A phenylalanine in a surface loop is the landmark of this site on a DUF5753 domain-containing protein from Pseudonocardiales. Beside it lie strands bearing aromatic side chains, and beyond them an arginine-rich helix. The binder is an 82-residue helical miniprotein. All structures and binding effects described here are model predictions, and experiments might show otherwise.

Target sequence: MPGILQTGEYARALLQRSGTVPDNEIEDRVAARLARQSLFSRDHPARFTFYLHEFVLRLPVGGPAVMSDQLHHLLRMAMRPYLTLRVVPATFGAHAGSAGSFTLMEFAEFKPVAYLESETSSLFLEKPVETAAYQHVLAALAESTLREGESRELIATLATELYADREDHDDRA

Starting binder: MSEEEKEELEKFVKNAKKLVEGAFIASDNPSLLFDNIDELDAVLEFIDENKDELFELFEKTGSSSALLEYIILTMVEGDPAQ

Initially, binder Phe12 and Phe58 rest against that landmark, the target's Phe110. The binder's first helix runs past target Phe107 and Phe124 into a loop that hydrogen-bonds to target Arg36 and Glu117, while binder serines 63 to 65 all bond to target Glu126. Every mutation is in the binder, and each mutant is built from and compared with the incumbent, the best design so far.

Taken on its own, Ile37 to Pro is predicted to be binding-neutral. The second-helix isoleucine lies against target Arg42, whereas proline meets target Ala35. Nearby contacts rearrange, with binder Phe34 gaining a backbone hydrogen bond to target Arg36 and binder Leu40 leaving target Leu39. Gains and losses may cancel, and the starting design remains the incumbent.

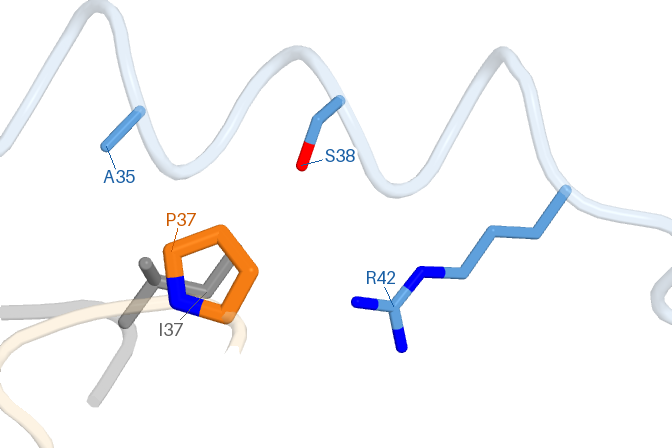
Ile37 to Pro near target Ala35, Ser38 and Arg42, with the old side chain gray, the new one orange and target residues blue. Only one of the repeated predictions is pictured each time, with dashes for its possible hydrogen bonds; the text follows the consensus of the predictions, so the two can differ.

The predicted consequence of Ser65 to Val is strengthened binding. At the start of the third helix, valine gives up serine's side-chain hydrogen bond to target Glu126, keeps the backbone one, and packs against both Glu126 and target Phe124. Covering an aromatic ring with a branched nonpolar group seems worth more than the hydroxyl. This mutant becomes the incumbent.

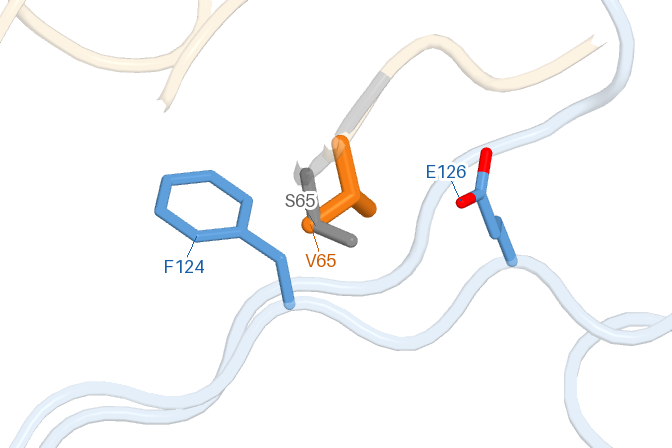
Ser65 to Val beside target Phe124 and Glu126.

With Asp35 to Val, modelled affinity holds steady. This loop aspartate only grazes target Ala32, and valine makes no lasting contact, so there is apparently little to gain or lose. Asp35 stays.

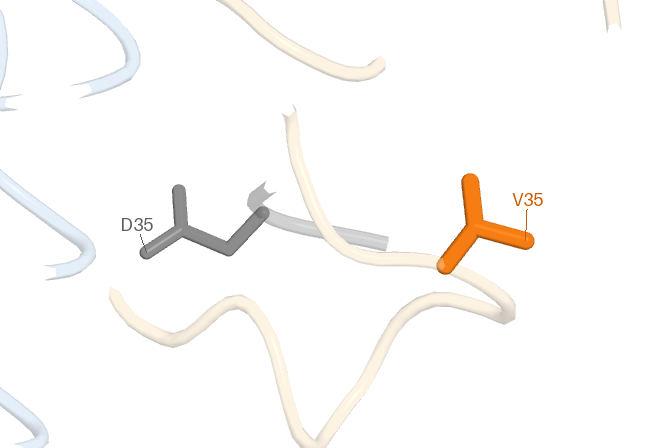
Asp35 to Val, with the old binder overlaid on the new pose and no target residue close enough to draw.

When Lys18 to Leu enters the binder, expected affinity is about the same. Leucine retains this first-helix position's contact with target Phe107 and also reaches target Pro45 and Ala46. Lysine's hydrocarbon stem may already do much the same job, and the mutation is not kept.

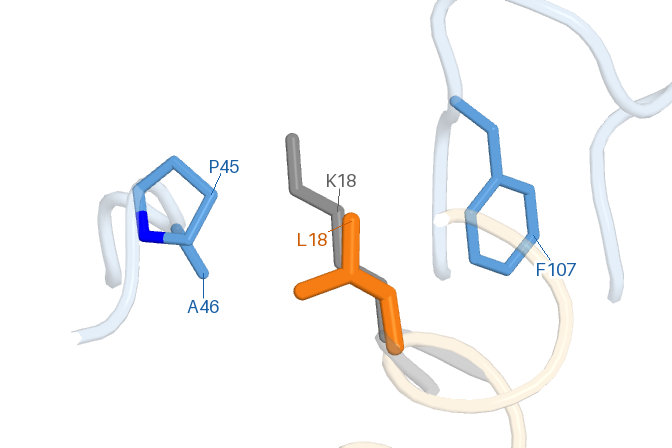
Lys18 to Leu with target Pro45, Ala46 and Phe107.

By itself, Leu40 to Val appears binding-neutral in the model. The shorter side chain on the second helix no longer reaches target Leu39, while binder Ser64 picks up contact with target Phe110. The lost contact is probably peripheral, and the incumbent stands.

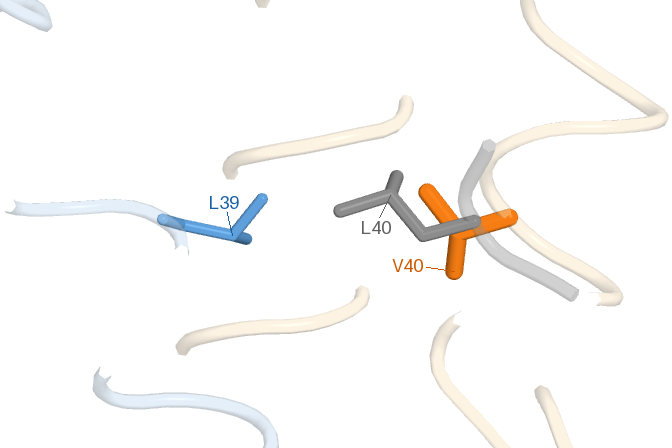
Leu40 to Val opposite target Leu39.

The computed result of Ser64 to Pro is stronger binding. Proline has no amide hydrogen, and serine's backbone bond to target Glu126 disappears, as does a backbone bond from binder Asp28 to target Arg33. In exchange, the ring nestles against target Phe110, Lys111 and Val113. Proline also suits the first turn of a helix, so rigidity may add to the packing. This mutant is the new incumbent.

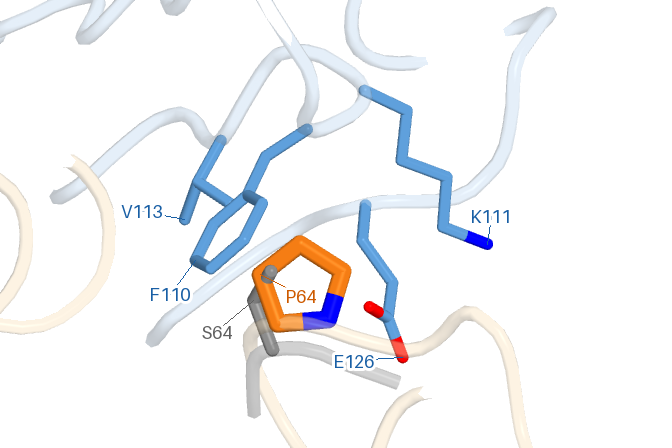
Ser64 to Pro among target Phe110, Lys111, Val113 and Glu126.

Modified through Pro64 to Ala, the binder falls in predicted affinity. Alanine restores the backbone bond to target Glu126 and still touches target Phe110, but loses target Lys111 and Val113. Serine and alanine both make that bond and both trail proline, suggesting that the ring's fit matters more. Pro64 is retained.

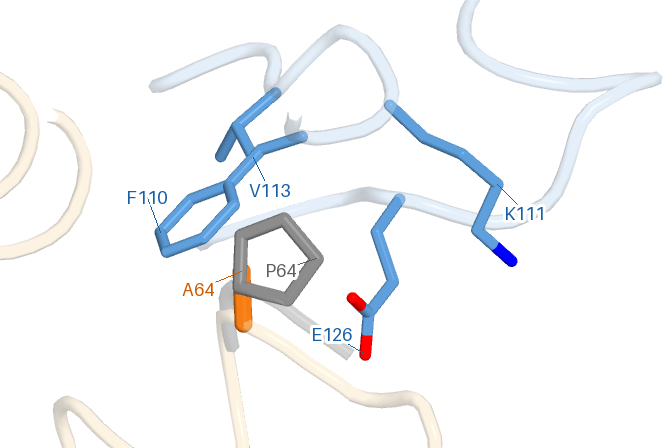
Pro64 to Ala with target Phe110, Lys111, Val113 and Glu126.

When Leu33 to Phe is introduced, computed affinity holds. The loop leucine touches target Phe124, but the larger ring finds no stable partner, and binder Asn29 loses its hydrogen bond to the backbone of target Glu119. The contacts do not explain why these losses cost so little. Leu33 stays.

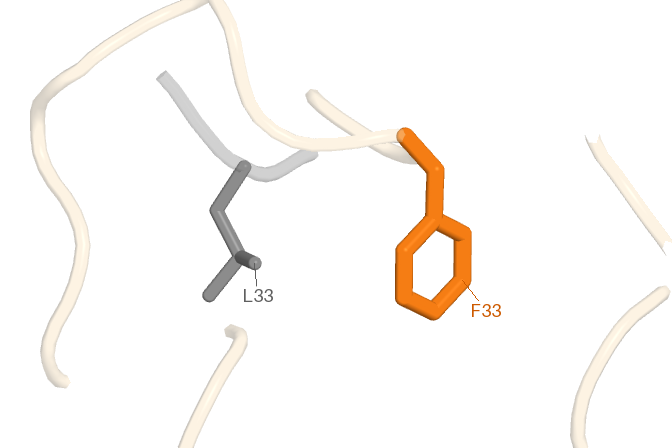
Leu33 to Phe, with the old binder superposed on the new pose and no target residue within drawing range.

Taken alone, Phe58 to Tyr has no clear effect on predicted binding. Either ring packs from the second helix against target Phe110, so the hydroxyl seems merely tolerated. Binder Asn15 gains a hydrogen bond to the backbone of target Glu109, but the incumbent is unchanged.

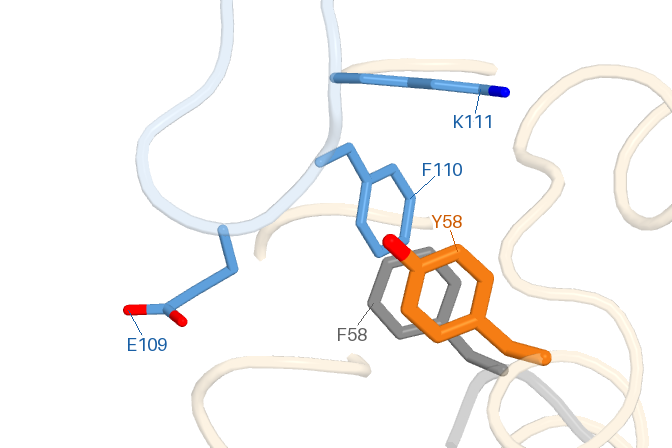
Phe58 to Tyr near target Glu109, Phe110 and Lys111.

The expected consequence of Lys14 to Glu is preserved binding. Neither side chain at this first-helix position engages the target consistently, which probably explains why the charge can be reversed. The bond from binder Asn15 to target Glu109 appears again, and Lys14 stays.

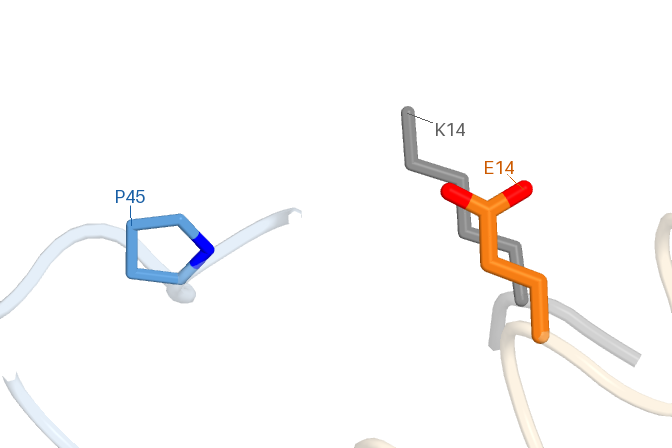
Lys14 to Glu near target Pro45.

With Ala23 to Glu, predicted affinity falls sharply. Alanine, late in the first helix, sits against target Phe124, whereas the mutant cannot be placed on the target with confidence. A long, charged side chain plausibly has neither room nor enough water in this snug aromatic spot. The mutant is discarded.

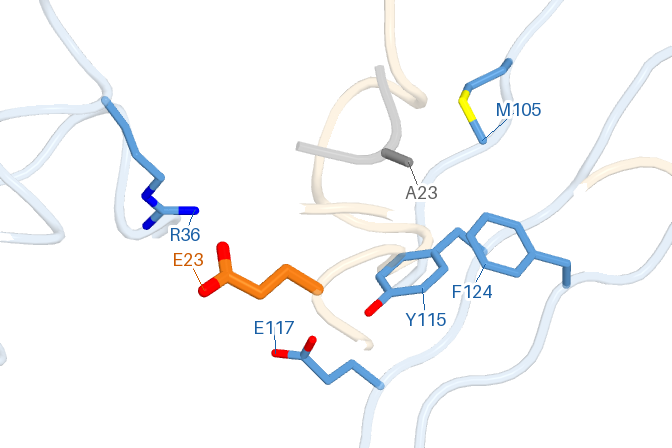
Ala23 to Glu, overlaid on the earlier pose, with target Arg36, Met105, Tyr115, Glu117 and Phe124.

When Leu32 to His is put into the binder, modelled affinity hardly moves. The loop leucine lies across target Glu117, Thr120 and Ser121, and histidine only brushes the last two. Hydrogen bonds from binder Asn15 to target Glu109 and from binder Asp28 to target Arg33 may compensate, or this polar edge may contribute little. Leu32 stays.

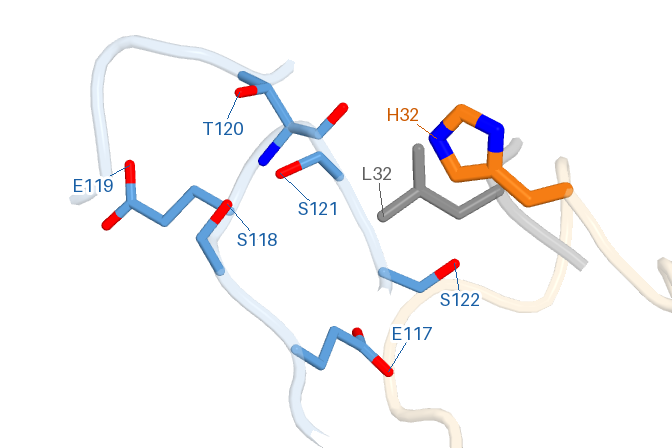
Leu32 to His alongside target residues Glu117 through Ser122.

On its own, Ser63 to Asn is predicted to disfavor binding. Just before the third helix, serine hydrogen-bonds to target Glu126. Asparagine merely rests against it, and binder Val65 loses its backbone bond to the same glutamate. The short hydroxyl seems to set the geometry for both bonds, and Ser63 is retained.

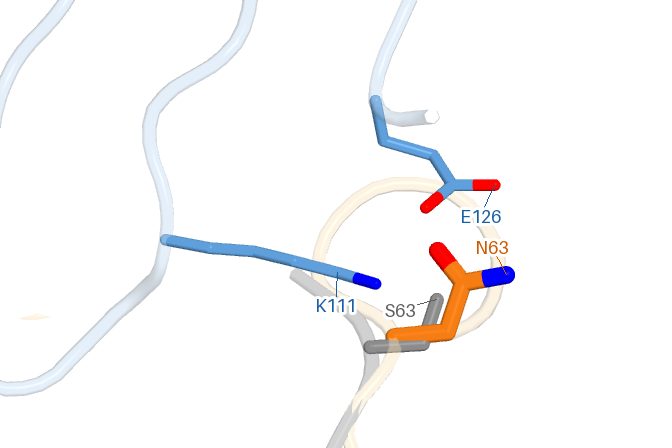
Ser63 to Asn with target Lys111 and Glu126.

The joint consequence of Asp28 to Thr, Asp41 to Thr and Val65 to Lys is greatly weakened predicted binding. No reliable pose emerges. In the incumbent, Asp28 forms a salt bridge with target Arg36 and bonds to the backbone of target Gly3, Asp41 pairs with target Arg42, and Val65 covers target Val113 and Phe124. Losing two charge pairs and putting a charge on a nonpolar patch could each do harm, but the effects cannot be separated. None is kept.

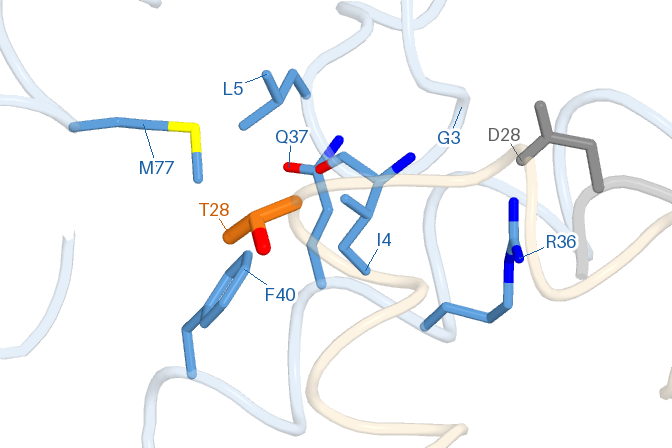
Asp28 to Thr, overlaid on the earlier pose, with target Gly3, Ile4, Arg36 and their neighbors.

Through Phe12 to Tyr, Leu19 to Tyr and Ala23 to Asp together, expected affinity drops steeply. The binding mode becomes uncertain. The original first-helix residues form a nonpolar stripe, with Phe12 on target Phe110, Leu19 on target Met105 and Phe107, and Ala23 on target Phe124. The acid at 23 is suspect given the glutamate result, though the tyrosines may also contribute. The incumbent stands.

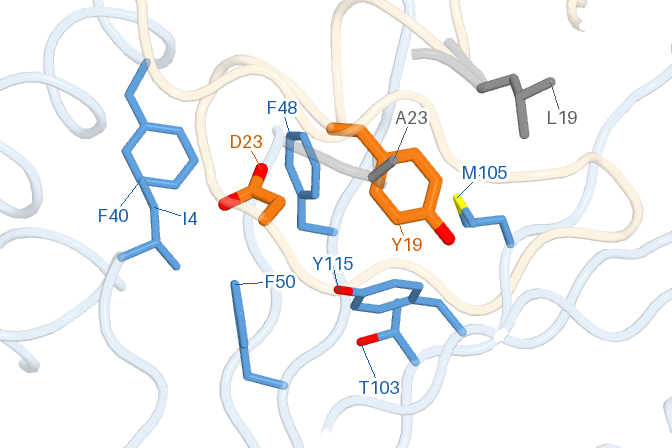
Leu19 to Tyr and Ala23 to Asp, overlaid on the earlier pose, near target Phe48, Met105 and Tyr115.

When Leu19 to His is made alone, computed affinity falls a long way. Leucine packs against target Met105 and Phe107, and with histidine the model finds no trustworthy arrangement. A flat, polar ring is presumably a poor substitute on this greasy surface, as tyrosine may also be. Leu19 remains.

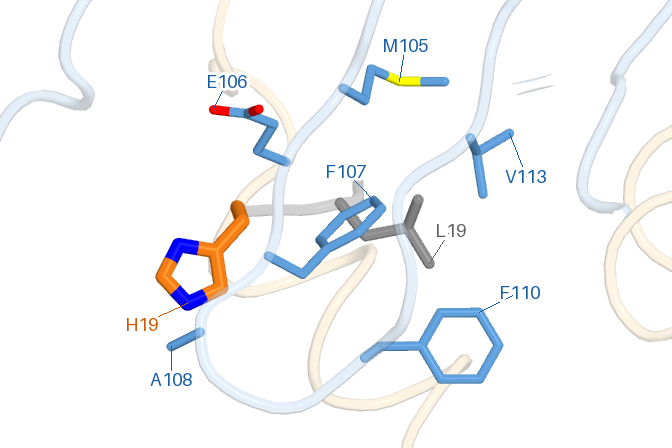
Leu19 to His with target Met105, Phe107, Phe110 and Val113.

Taken together, Lys18 to Ala, Pro30 to Glu and Phe58 to Tyr are predicted to favor binding. Where the loop proline barely reaches target Arg29, glutamate forms salt bridges with target Arg29 and Arg33 and lies against target Arg36. Ala18 still touches target Phe107, and Tyr58 target Phe110. Binder Asn15 adds hydrogen bonds to the backbone of target Glu109 and Phe110, and binder Asp28 regains its bond to target Arg33. Charge complementarity is an attractive explanation, especially as Tyr58 alone is neutral, but no mutant isolates Glu30 or Ala18. All three are carried forward.

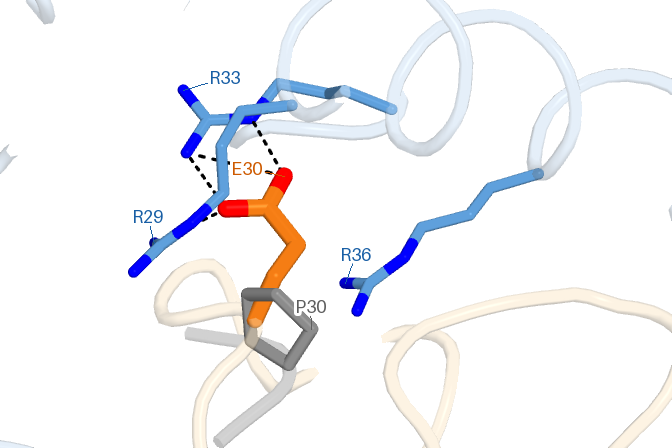
Pro30 to Glu facing target Arg29, Arg33 and Arg36.

This mutant is the best design overall, combining Ala18, Glu30, Tyr58, Pro64 and Val65. Its interface is modelled with confidence, and its predicted binding is far better than that of the starting design.

Final binder: MSEEEKEELEKFVKNAKALVEGAFIASDNESLLFDNIDELDAVLEFIDENKDELFELYEKTGSPVALLEYIILTMVEGDPAQ

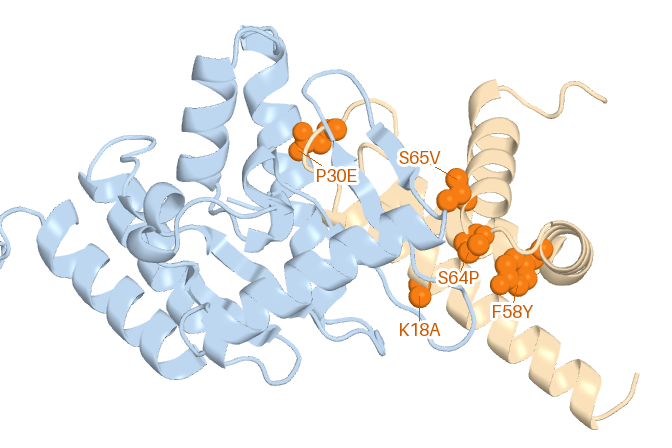
The final complex, with the target pale blue, the binder pale orange and side chains that differ from the start as orange spheres.

The predictions favor a binder that covers this target's nonpolar surface closely. That means leucine at binder position 19 against target Phe107, a small alanine at 23 and valine at 65 against target Phe124, and proline at 64 with aromatic rings at 12 and 58 around target Phe110. Binder Ser63 supplies a short hydrogen-bond donor for target Glu126. Acids at 28, 30 and 41 suit the target's arginine-rich face, although each is tested only in combination. Binder residues 24 to 27 also make extensive contacts but are never varied. Positions 14, 18, 32, 33, 35, 37 and 40 tolerate the substitutions tried, without predicted gain from any single one. The changes to avoid are an acid at 23, a polar ring at 19, a longer amide at 63, and trading the proline at 64 for a backbone hydrogen bond.